The target was an ArsR/SmtB family transcription factor from Bacteroidota.

Target sequence: MESIAAVLALAGNEVRLKMLFLLLDQQQLCVCDLADVLQMNVSAISQHLRKLKDGGVVQARKVGQTVFYTLTPALRPLVEPLLASVSIPLTASVS

Starting nanobody, numbered sequentially: DVQLVESGGGLVQPGGSLRLSCAYSGSGLELRAMDWYRQAPGKERELVAGILTRLFRGADSTNYADSVKGRFTISRDSAKNTVYLQMNSLKPEDTAVYYCNALFAYGYEFYTYWGQGTQVTVSS

Co-folded model of the target and the binder:
């Protein structure tokens, strides 16, 4: 089981944060999809996906010869508000 | 509701060609992958070829069983909601019922569907 601390540590990398945004938005992606969008090679994307999978943040499903990744279901309610708050203007920190 | 319809099977001589079609229909579902399987009498169903759709601008990814590499080509026409299997240089050992297997995505869920199958017979 992943911990909240582990999720935050993994999301504290710019590439992995973008990957979490993409997985939330598109629900399921392969390495190719992520490489296309992030303009990175497959090897680099795979290394980040391995870290997320090992940390329990994403799950993998093999279809044919290709693996699809999704956010771990238990983490989606945690990740959704976190990512939404990143896109909210900084009005709450002034007082 | 999802429907898969295979077509294009038949009888052909060794060295001949056939093109199988798998047409799919279903609103609100996104095709993520389509695989062709085959099952010869007395054998297990085996993967022949697969195609993975790309959500962005990348070309679809394809893969093939070793036994068909260089002879079979899988392709997709998204405008017609159809995946094709072009089978060239057919051999008697390609004789089987061919099935398409579609993977659809809806939200975080994957749904798989099988076609009814189409017979391919290669004999002189």
């Amino acid at each position: 089981m992943e911990s909240i601390a582990a999720v935050l540590a993994l999301a504290g990398n710019e590439v992995r944060l973008k990957m979490l945004f993409l997985l939330l938005d598109q629900q399921q992606l392969c390495v190719c999809d992520l490489a296309d969008v992030l303009q990175m090679n497959v090897s680099a994307i795979s290394q980040h996906l391995r870290k997320l999978k090992d940390g329990g943040v994403v799950q993998a499903r093999k279809v044919g010869q290709t693996v699809f990744y999704t956010l771990t279901p238990a983490l989606r309610p945690l990740v959704e508000p976190l990512l939404a708050s990143v896109s909210i203007p900084l009005t709450a920190s002034v007082s | 509701d999802v429907q898969l319809v295979e077509s294009g099977g038949g009888l052909v001589q060794p060295g001949g060609s056939l093109r199988l079609s798998c047409a799919y229909s279903g609103s609100g579902l996104e095709l993520r992958a389509m695989d062709w399987y085959r099952q010869a009498p007395g054998k297990e169903r085996e993967l022949v070829a697969g195609i993975l759709t790309r959500l962005f601008r990348g070309a679809d990814s394809t893969n093939y069983a070793d036994s068909v590499k260089g002879r079979f080509t899988i392709s997709r026409d998204s405008a017609k909601n159809t995946v094709y299997l072009q089978m060239n240089s057919l051999k008697p050992e390609d004789t089987a019922v061919y099935y398409c297997n579609a993977l659809f995505a809806y939200g975080y869920e994957f749904y798989t569907y099988w076609g009814q199958g189409t017979q391919v017979t290669v004999s002189s």

All structures and binding changes here came from computational assessment of predicted interfaces, and none was measured.

The first mutant changed binder arginine 32 to methionine in CDR1 and leucine 52 to valine in CDR2. Neither had known contacts, since the starting design could not be placed reliably on the target. With these mutations, the target was predicted to find the binder a looser partner. The mutant could not be placed either, leaving the decline unexplained, and the starting design remained the parent sequence.

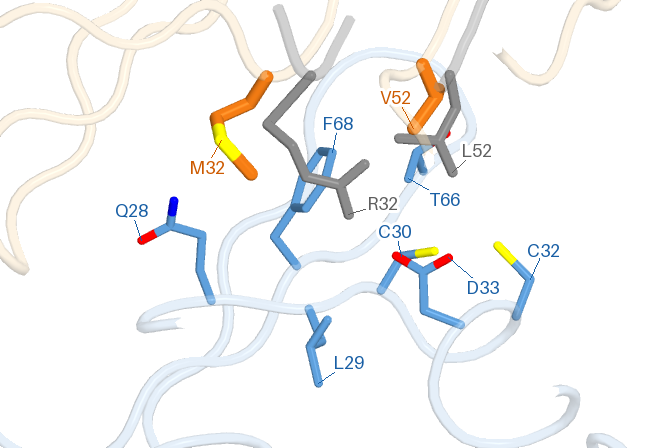
Arginine 32 to methionine and leucine 52 to valine near target Asp33, Thr66 and Phe68, with old side chains gray, new ones orange and target residues blue. Here and below, any dashes link polar atoms that lie close in one sampled model; the text follows the consensus of the predictions, so the two can differ.

Glutamate 30 to arginine (CDR1) was paired with phenylalanine 110 to isoleucine (CDR3), again at positions without known contacts. Predicted binding improved, and this mutant became the parent sequence. A credible pose emerged, with Ile110 against target Gln28, Val63 and Phe68, and Arg30 grazing target Gln26. A branched aliphatic side chain may have suited this partly hydrophobic patch, though neither mutation was tested alone.

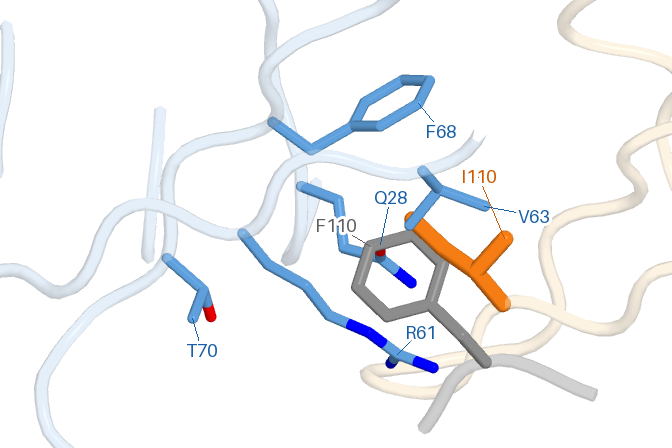
Phenylalanine 110 to isoleucine beside target Gln28, Val63 and Phe68.

CDR2 then received glycine 50 to arginine, leucine 52 to threonine, arginine 54 to tryptophan and leucine 55 to isoleucine. Gly50 had grazed target Gln65, Leu52 had rested on target Thr66, Arg54 had lain on target Cys32 and formed a salt bridge with target Asp36, and Leu55 had gripped target Asp33 through packing and a backbone hydrogen bond. The model suggested far less avid binding. No dependable pose remained, and losing the salt bridge was one plausible cause.

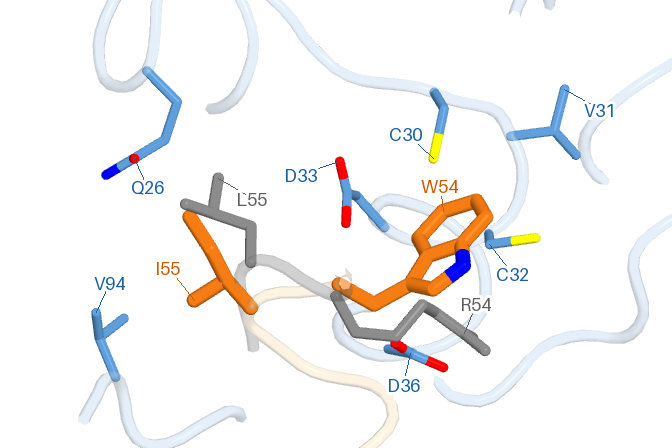
Arginine 54 to tryptophan and leucine 55 to isoleucine, overlaid on the parent's pose near target Cys32, Asp33 and Asp36.

Aspartate 35 to tyrosine (CDR1) came with tyrosine 108 to threonine (CDR3). Asp35 had hydrogen-bonded to target Gln65, while Tyr108 had lain against target Gln27 and Arg76, its backbone bonded to target Gln28. This mutant performed far worse than the parent sequence in the prediction. Its placement was uncertain, but a ring may have crowded Gln65, and threonine was probably too short to replace tyrosine.

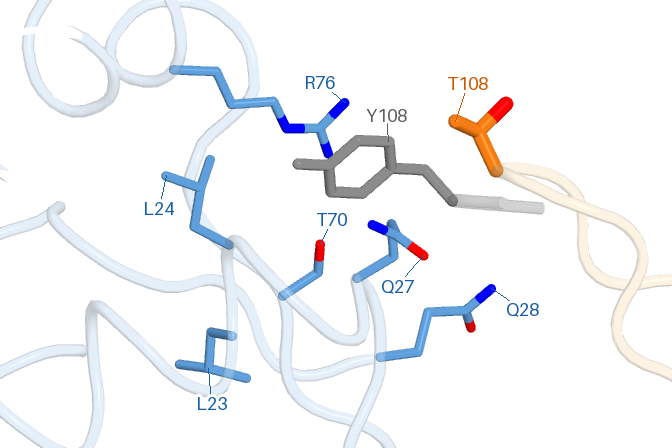
Tyrosine 108 to threonine, overlaid on the parent's pose near target Gln27 and Arg76.

The next mutant combined arginine 54 to tryptophan, arginine 57 to tyrosine, tyrosine 108 to aspartate and isoleucine 110 to glutamine. Arg57 in CDR2 had no consistent partner, whereas the others had engaged target Asp36, Arg76 and Val63, respectively. The target was expected to find this a much looser partner. No clear pose survived, perhaps because a salt bridge, an aromatic ring and a hydrophobic contact went at once.

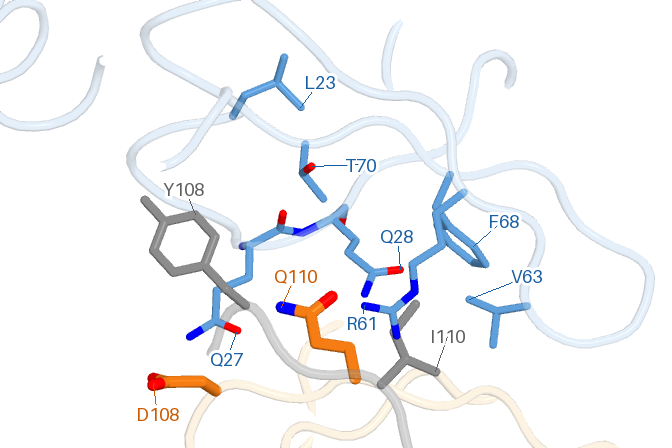
Isoleucine 110 to glutamine and tyrosine 108 to aspartate near target Gln27, Gln28, Val63 and Phe68.

Leucine 52 to phenylalanine, arginine 54 to threonine, phenylalanine 56 to leucine and tyrosine 108 to alanine followed. All had touched the target, with Phe56 in CDR2 nestled among target Gln26, Leu29, Asp33 and Val37. Computed binding was severely impaired. The pose became unreliable, possibly because the smaller residues at 54, 56 and 108 left gaps.

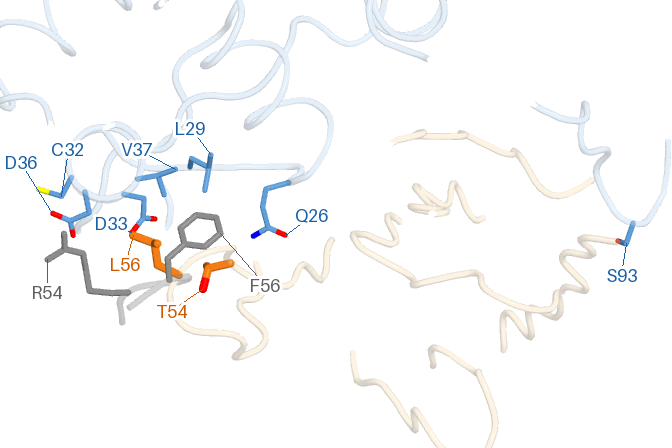
Phenylalanine 56 to leucine and arginine 54 to threonine near target Leu29, Asp33, Asp36 and Val37.

Another mutant changed leucine 55 to proline and isoleucine 110 to valine. Leu55 had held target Asp33, and Ile110 had covered target Val63 and Phe68. The binder was predicted to bind less avidly, and could not be placed with confidence. Proline lacks an amide hydrogen and restricts the backbone, which may have disrupted the bond to Asp33, while valine offered less surface.

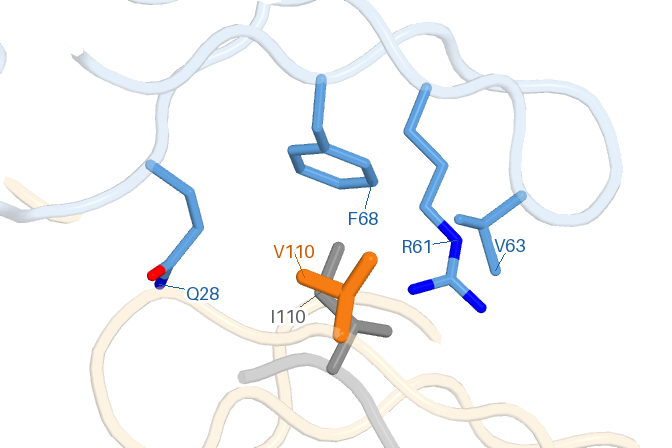
Isoleucine 110 to valine beside target Gln28, Val63 and Phe68.

Aspartate 35 to serine and arginine 54 to leucine replaced the partners of target Gln65 and Asp36. The mutant was modelled as far worse than the parent sequence, with no settled pose. Leucine could not form a salt bridge, and serine may have been too short to reach Gln65.

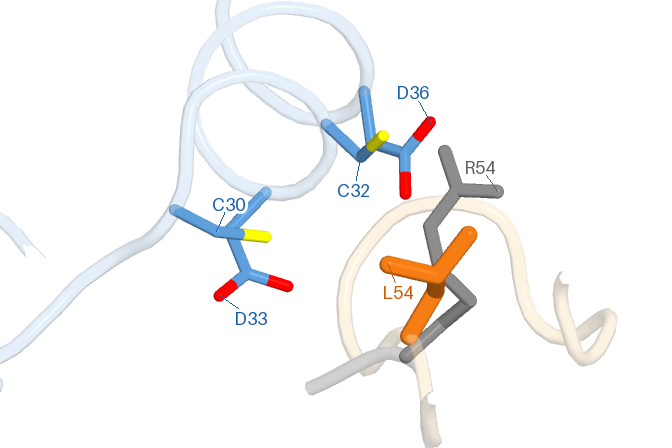
Arginine 54 to leucine, overlaid on the parent's pose near target Cys32 and Asp36.

Arginine 32 to lysine was tried with glycine 58 to serine (CDR2). Arg32 had formed a salt bridge with target Asp33 and leaned on target Phe68, while Gly58 had only brushed target Asp36. The prediction was for a looser partner, and the pose was uncertain. Lysine kept the charge, so arginine's flat guanidinium group may have mattered, or else glycine's flexibility.

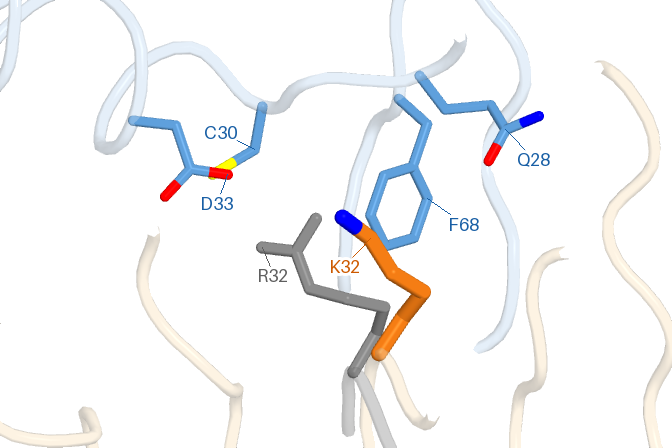
Arginine 32 to lysine near target Asp33 and Phe68.

Aspartate 35 to threonine and glycine 50 to leucine both altered residues facing target Gln65. Predicted binding was greatly impaired, with no trustworthy pose. The loop carrying Gln65 may have needed both the carboxylate and the room left by glycine.

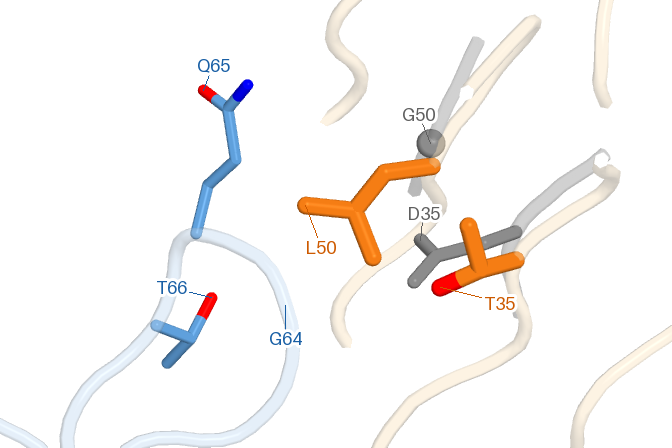
Aspartate 35 to threonine and glycine 50 to leucine near target Gly64, Gln65 and Thr66.

Arginine 54 to serine and tyrosine 108 to histidine changed the residues lying on target Asp36 and Arg76. Much less avid binding was expected, and the placement was again ambiguous. Serine gave up the charge pair, and histidine's smaller ring may have covered too little.

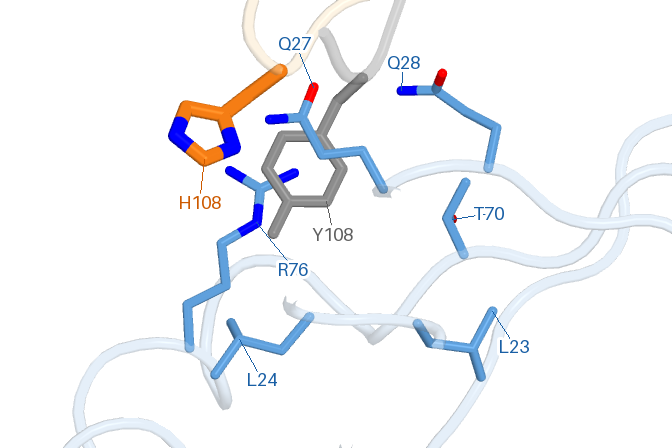
Tyrosine 108 to histidine near target Gln27 and Arg76.

Arginine 32 to tyrosine, arginine 57 to tyrosine, tyrosine 108 to phenylalanine and threonine 112 to isoleucine came next. Arg32 had paired with target Asp33, Arg57 had been free, Tyr108 had met target Gln27 and Arg76, and Thr112 in CDR3 had skimmed target Val63. The mutant fell far below the parent sequence in the prediction and lacked a credible pose. The Asp33 salt bridge was a likely loss, so the mutant said little about the hydroxyl of Tyr108.

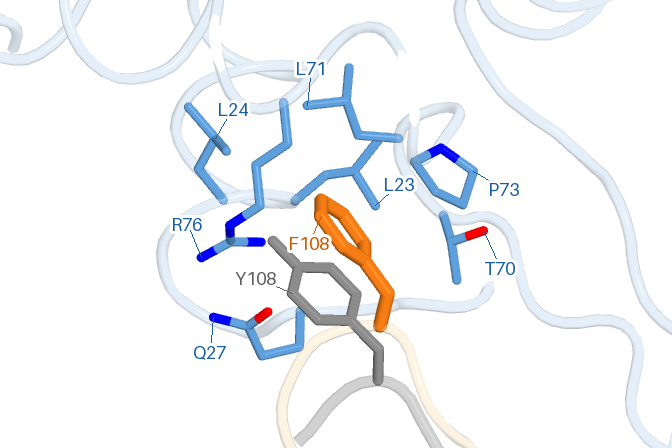
Tyrosine 108 to phenylalanine near target Leu23, Gln27 and Arg76.

In CDR3, leucine 103 to alanine was combined with threonine 112 to serine. Leu103 had pressed on target Val63 and Phe68, with Thr112 just reaching Val63. The target was predicted to find this a much tighter partner, and it became the parent sequence. Ala103 kept both contacts and Ser112 settled onto Val63. Binder Arg32 gained a hydrogen bond to target Gln28, Asp35 gained one to the target Gln65 backbone, and Arg57 met target Asp36. Together, the smaller side chains may have let the binder reseat.

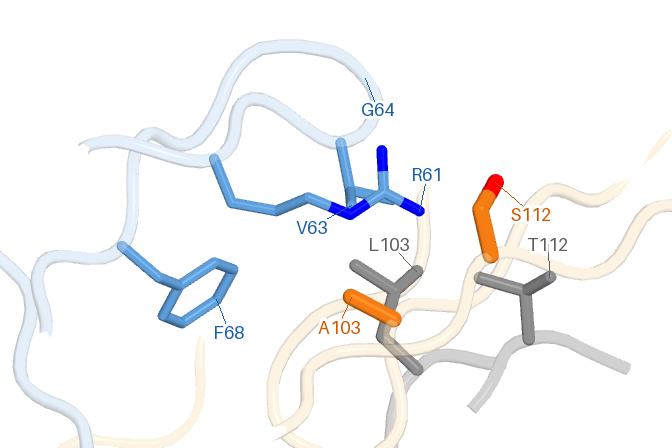
Leucine 103 to alanine and threonine 112 to serine beside target Val63 and Phe68.

Four alanines were then enlarged: alanine 33 to lysine (CDR1), and alanine 102 to glutamine, alanine 103 to tryptophan and alanine 105 to histidine (CDR3). Ala33 had brushed target Thr66 and Phe68, Ala102 and Ala103 had faced target Val63, and Ala105 had touched target Gln28. Modelled binding was badly impaired, and no firm pose remained. The combined bulk probably crowded the target's strands, though no single mutation could be blamed.

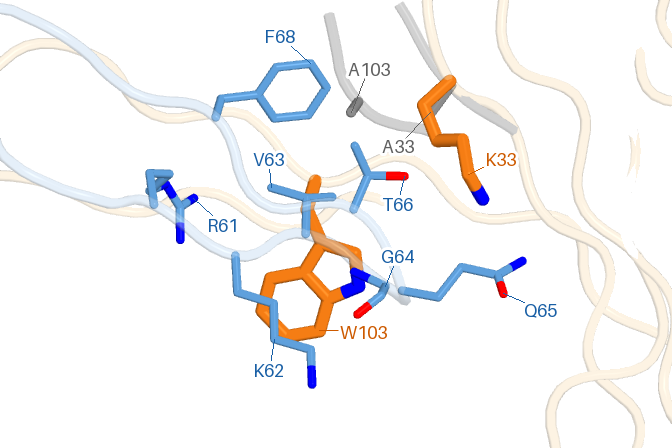
Alanine 103 to tryptophan and alanine 33 to lysine, overlaid on the parent's pose near target Val63, Thr66 and Phe68.

Aspartate 35 to glutamate, phenylalanine 56 to serine, tyrosine 108 to arginine and serine 112 to threonine replaced residues touching target Gln65, Leu29, Arg76 and Val63, respectively. The binder was expected to bind far less avidly, and its pose was indeterminate. Losing two aromatic rings was a likely reason, and Arg108 may also have been repelled by target Arg76.

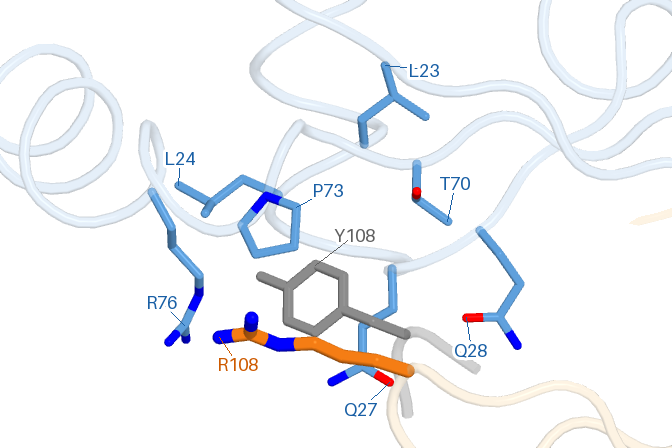
Tyrosine 108 to arginine near target Gln27 and Arg76.

Threonine 53 to valine and leucine 55 to isoleucine in CDR2 joined alanine 103 to tryptophan and glutamate 109 to lysine in CDR3. Thr53 had grazed target Asp33, Leu55 had held it, Ala103 had sat on target Val63 and Phe68, and Glu109 had no lasting contact. The mutant outperformed the parent sequence in the prediction and replaced it. Val53 still grazed Asp33, Ile55 added target Leu29, Trp103 spread across target Lys62, Val63 and Gly64, and Lys109 brushed target Gln28 and Arg61. Nearby hydrogen bonds rearranged, with binder Tyr37 gaining one to target Gln65 and Asn63 losing one. Broader packing may have helped, and the earlier declines involving Ile55 or Trp103 probably came from accompanying mutations.

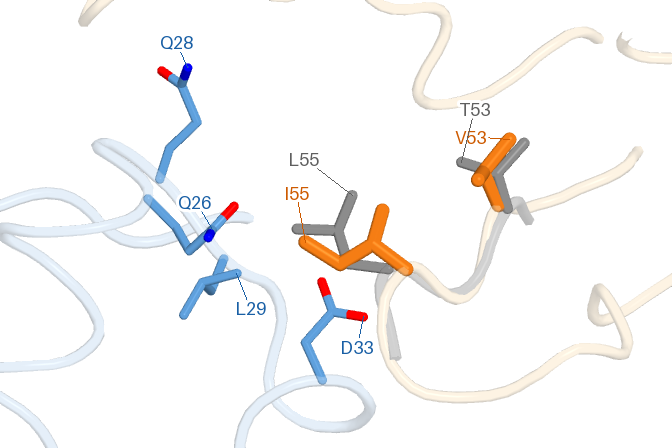
Leucine 55 to isoleucine and threonine 53 to valine near target Leu29 and Asp33.

Alanine 33 to serine and alanine 105 to glycine altered a residue resting on target Val63 and one skimming target Gln28. A looser partner was predicted. Ser33 only grazed target Val63 and Gly64, while Gly105 still skimmed Gln28. Despite new hydrogen bonds to target Gln27 and Gln28, binder Asp35, Trp103 and Tyr108 each lost a contact. A polar hydroxyl may have suited Val63 less well, or glycine may have loosened CDR3.

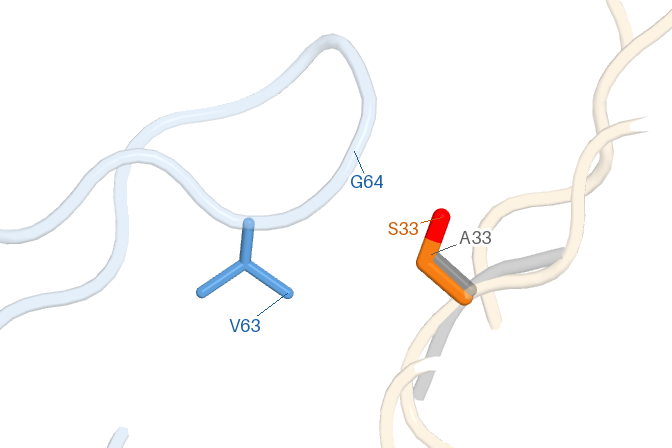
Alanine 33 to serine beside target Val63 and Gly64.

Tryptophan 103 to alanine was paired with phenylalanine 104 to leucine. Trp103 had covered target Lys62 through Gly64, while Phe104 had no regular partner. Predicted binding was essentially unchanged, and the parent sequence was kept. Ala103 returned to target Val63 and Phe68, Leu104 stayed clear, and gains elsewhere appeared to offset losses. This suggested that tryptophan had not been essential to the earlier improvement.

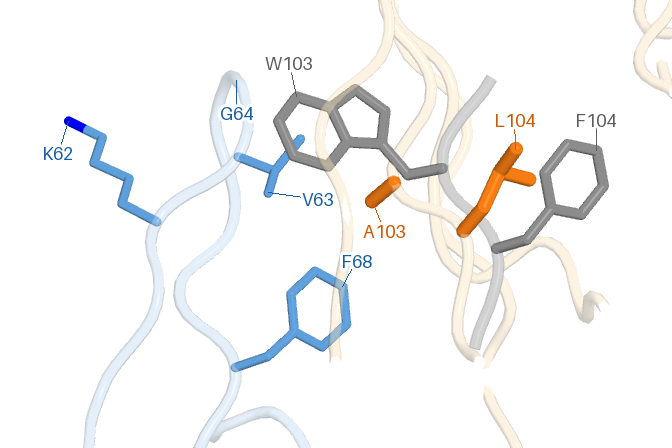
Tryptophan 103 to alanine and phenylalanine 104 to leucine near target Lys62, Val63 and Phe68.

Glycine 107 to histidine was made with isoleucine 110 to tyrosine in CDR3. The Gly107 backbone had bonded to target Gln28, and Ile110 had fitted among target Gln28, Arg61 and Val63. The model pointed to far less avid binding. His107 kept the bond and Tyr110 traded Arg61 for target Phe68, but binder Ala33, Ile55 and Trp103 each lost a contact. The added bulk may have shifted the whole binder.

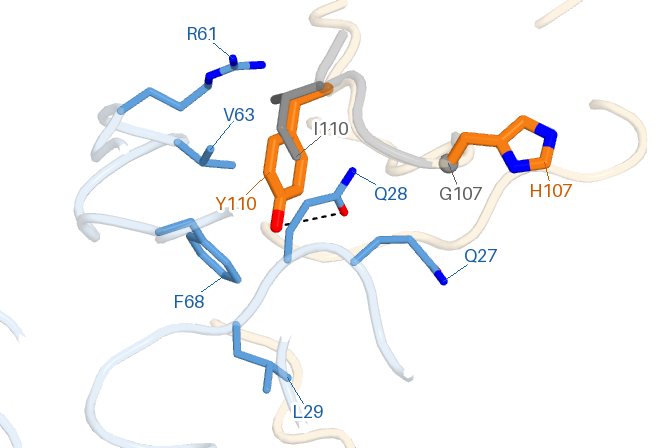
Isoleucine 110 to tyrosine and glycine 107 to histidine near target Gln28, Arg61, Val63 and Phe68.

The best design overall carried Arg30, Val53, Ile55, Trp103, Lys109, Ile110 and Ser112. It was predicted to bind far better than the starting design, with moderate confidence in its interface.

Final sequence: DVQLVESGGGLVQPGGSLRLSCAYSGSGLRLRAMDWYRQAPGKERELVAGILVRIFRGADSTNYADSVKGRFTISRDSAKNTVYLQMNSLKPEDTAVYYCNAWFAYGYKIYSYWGQGTQVTVSS

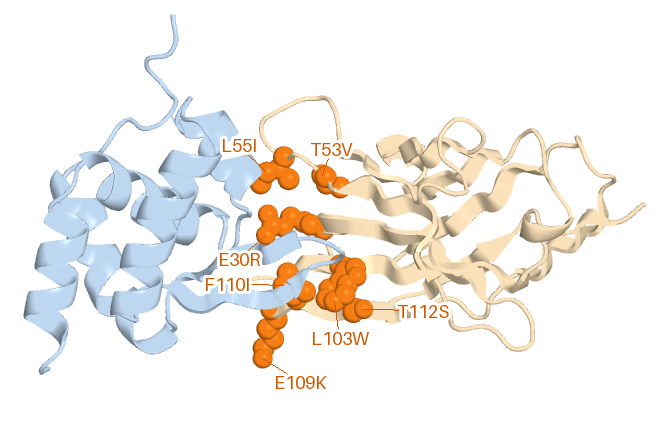
The final complex, with the target pale blue, the binder pale orange and side chains differing from the start as orange spheres.

Because mutations always came in groups, each positional preference was an inference. The predictions favored binder arginines at 32 and 54 to pair with the target's helical Asp33 and Asp36, with Ile55 and Phe56 covering target Leu29 and its neighbors. They favored Asp35 and framework Tyr37 for hydrogen bonds to target Gln65, an unobstructive Gly50, and Leu52 on target Thr66 and Phe68. Around target Val63, they preferred binder Ala33, Ile110 and a small Ser112, while position 103 accepted alanine or tryptophan. Binder Gly107 and Tyr108 held the surface formed by target Gln27, Gln28 and Arg76. The predictions argued against removing either salt bridge, replacing Asp35, Phe56 or Tyr108, putting proline at 55, or enlarging several of the small interface residues together.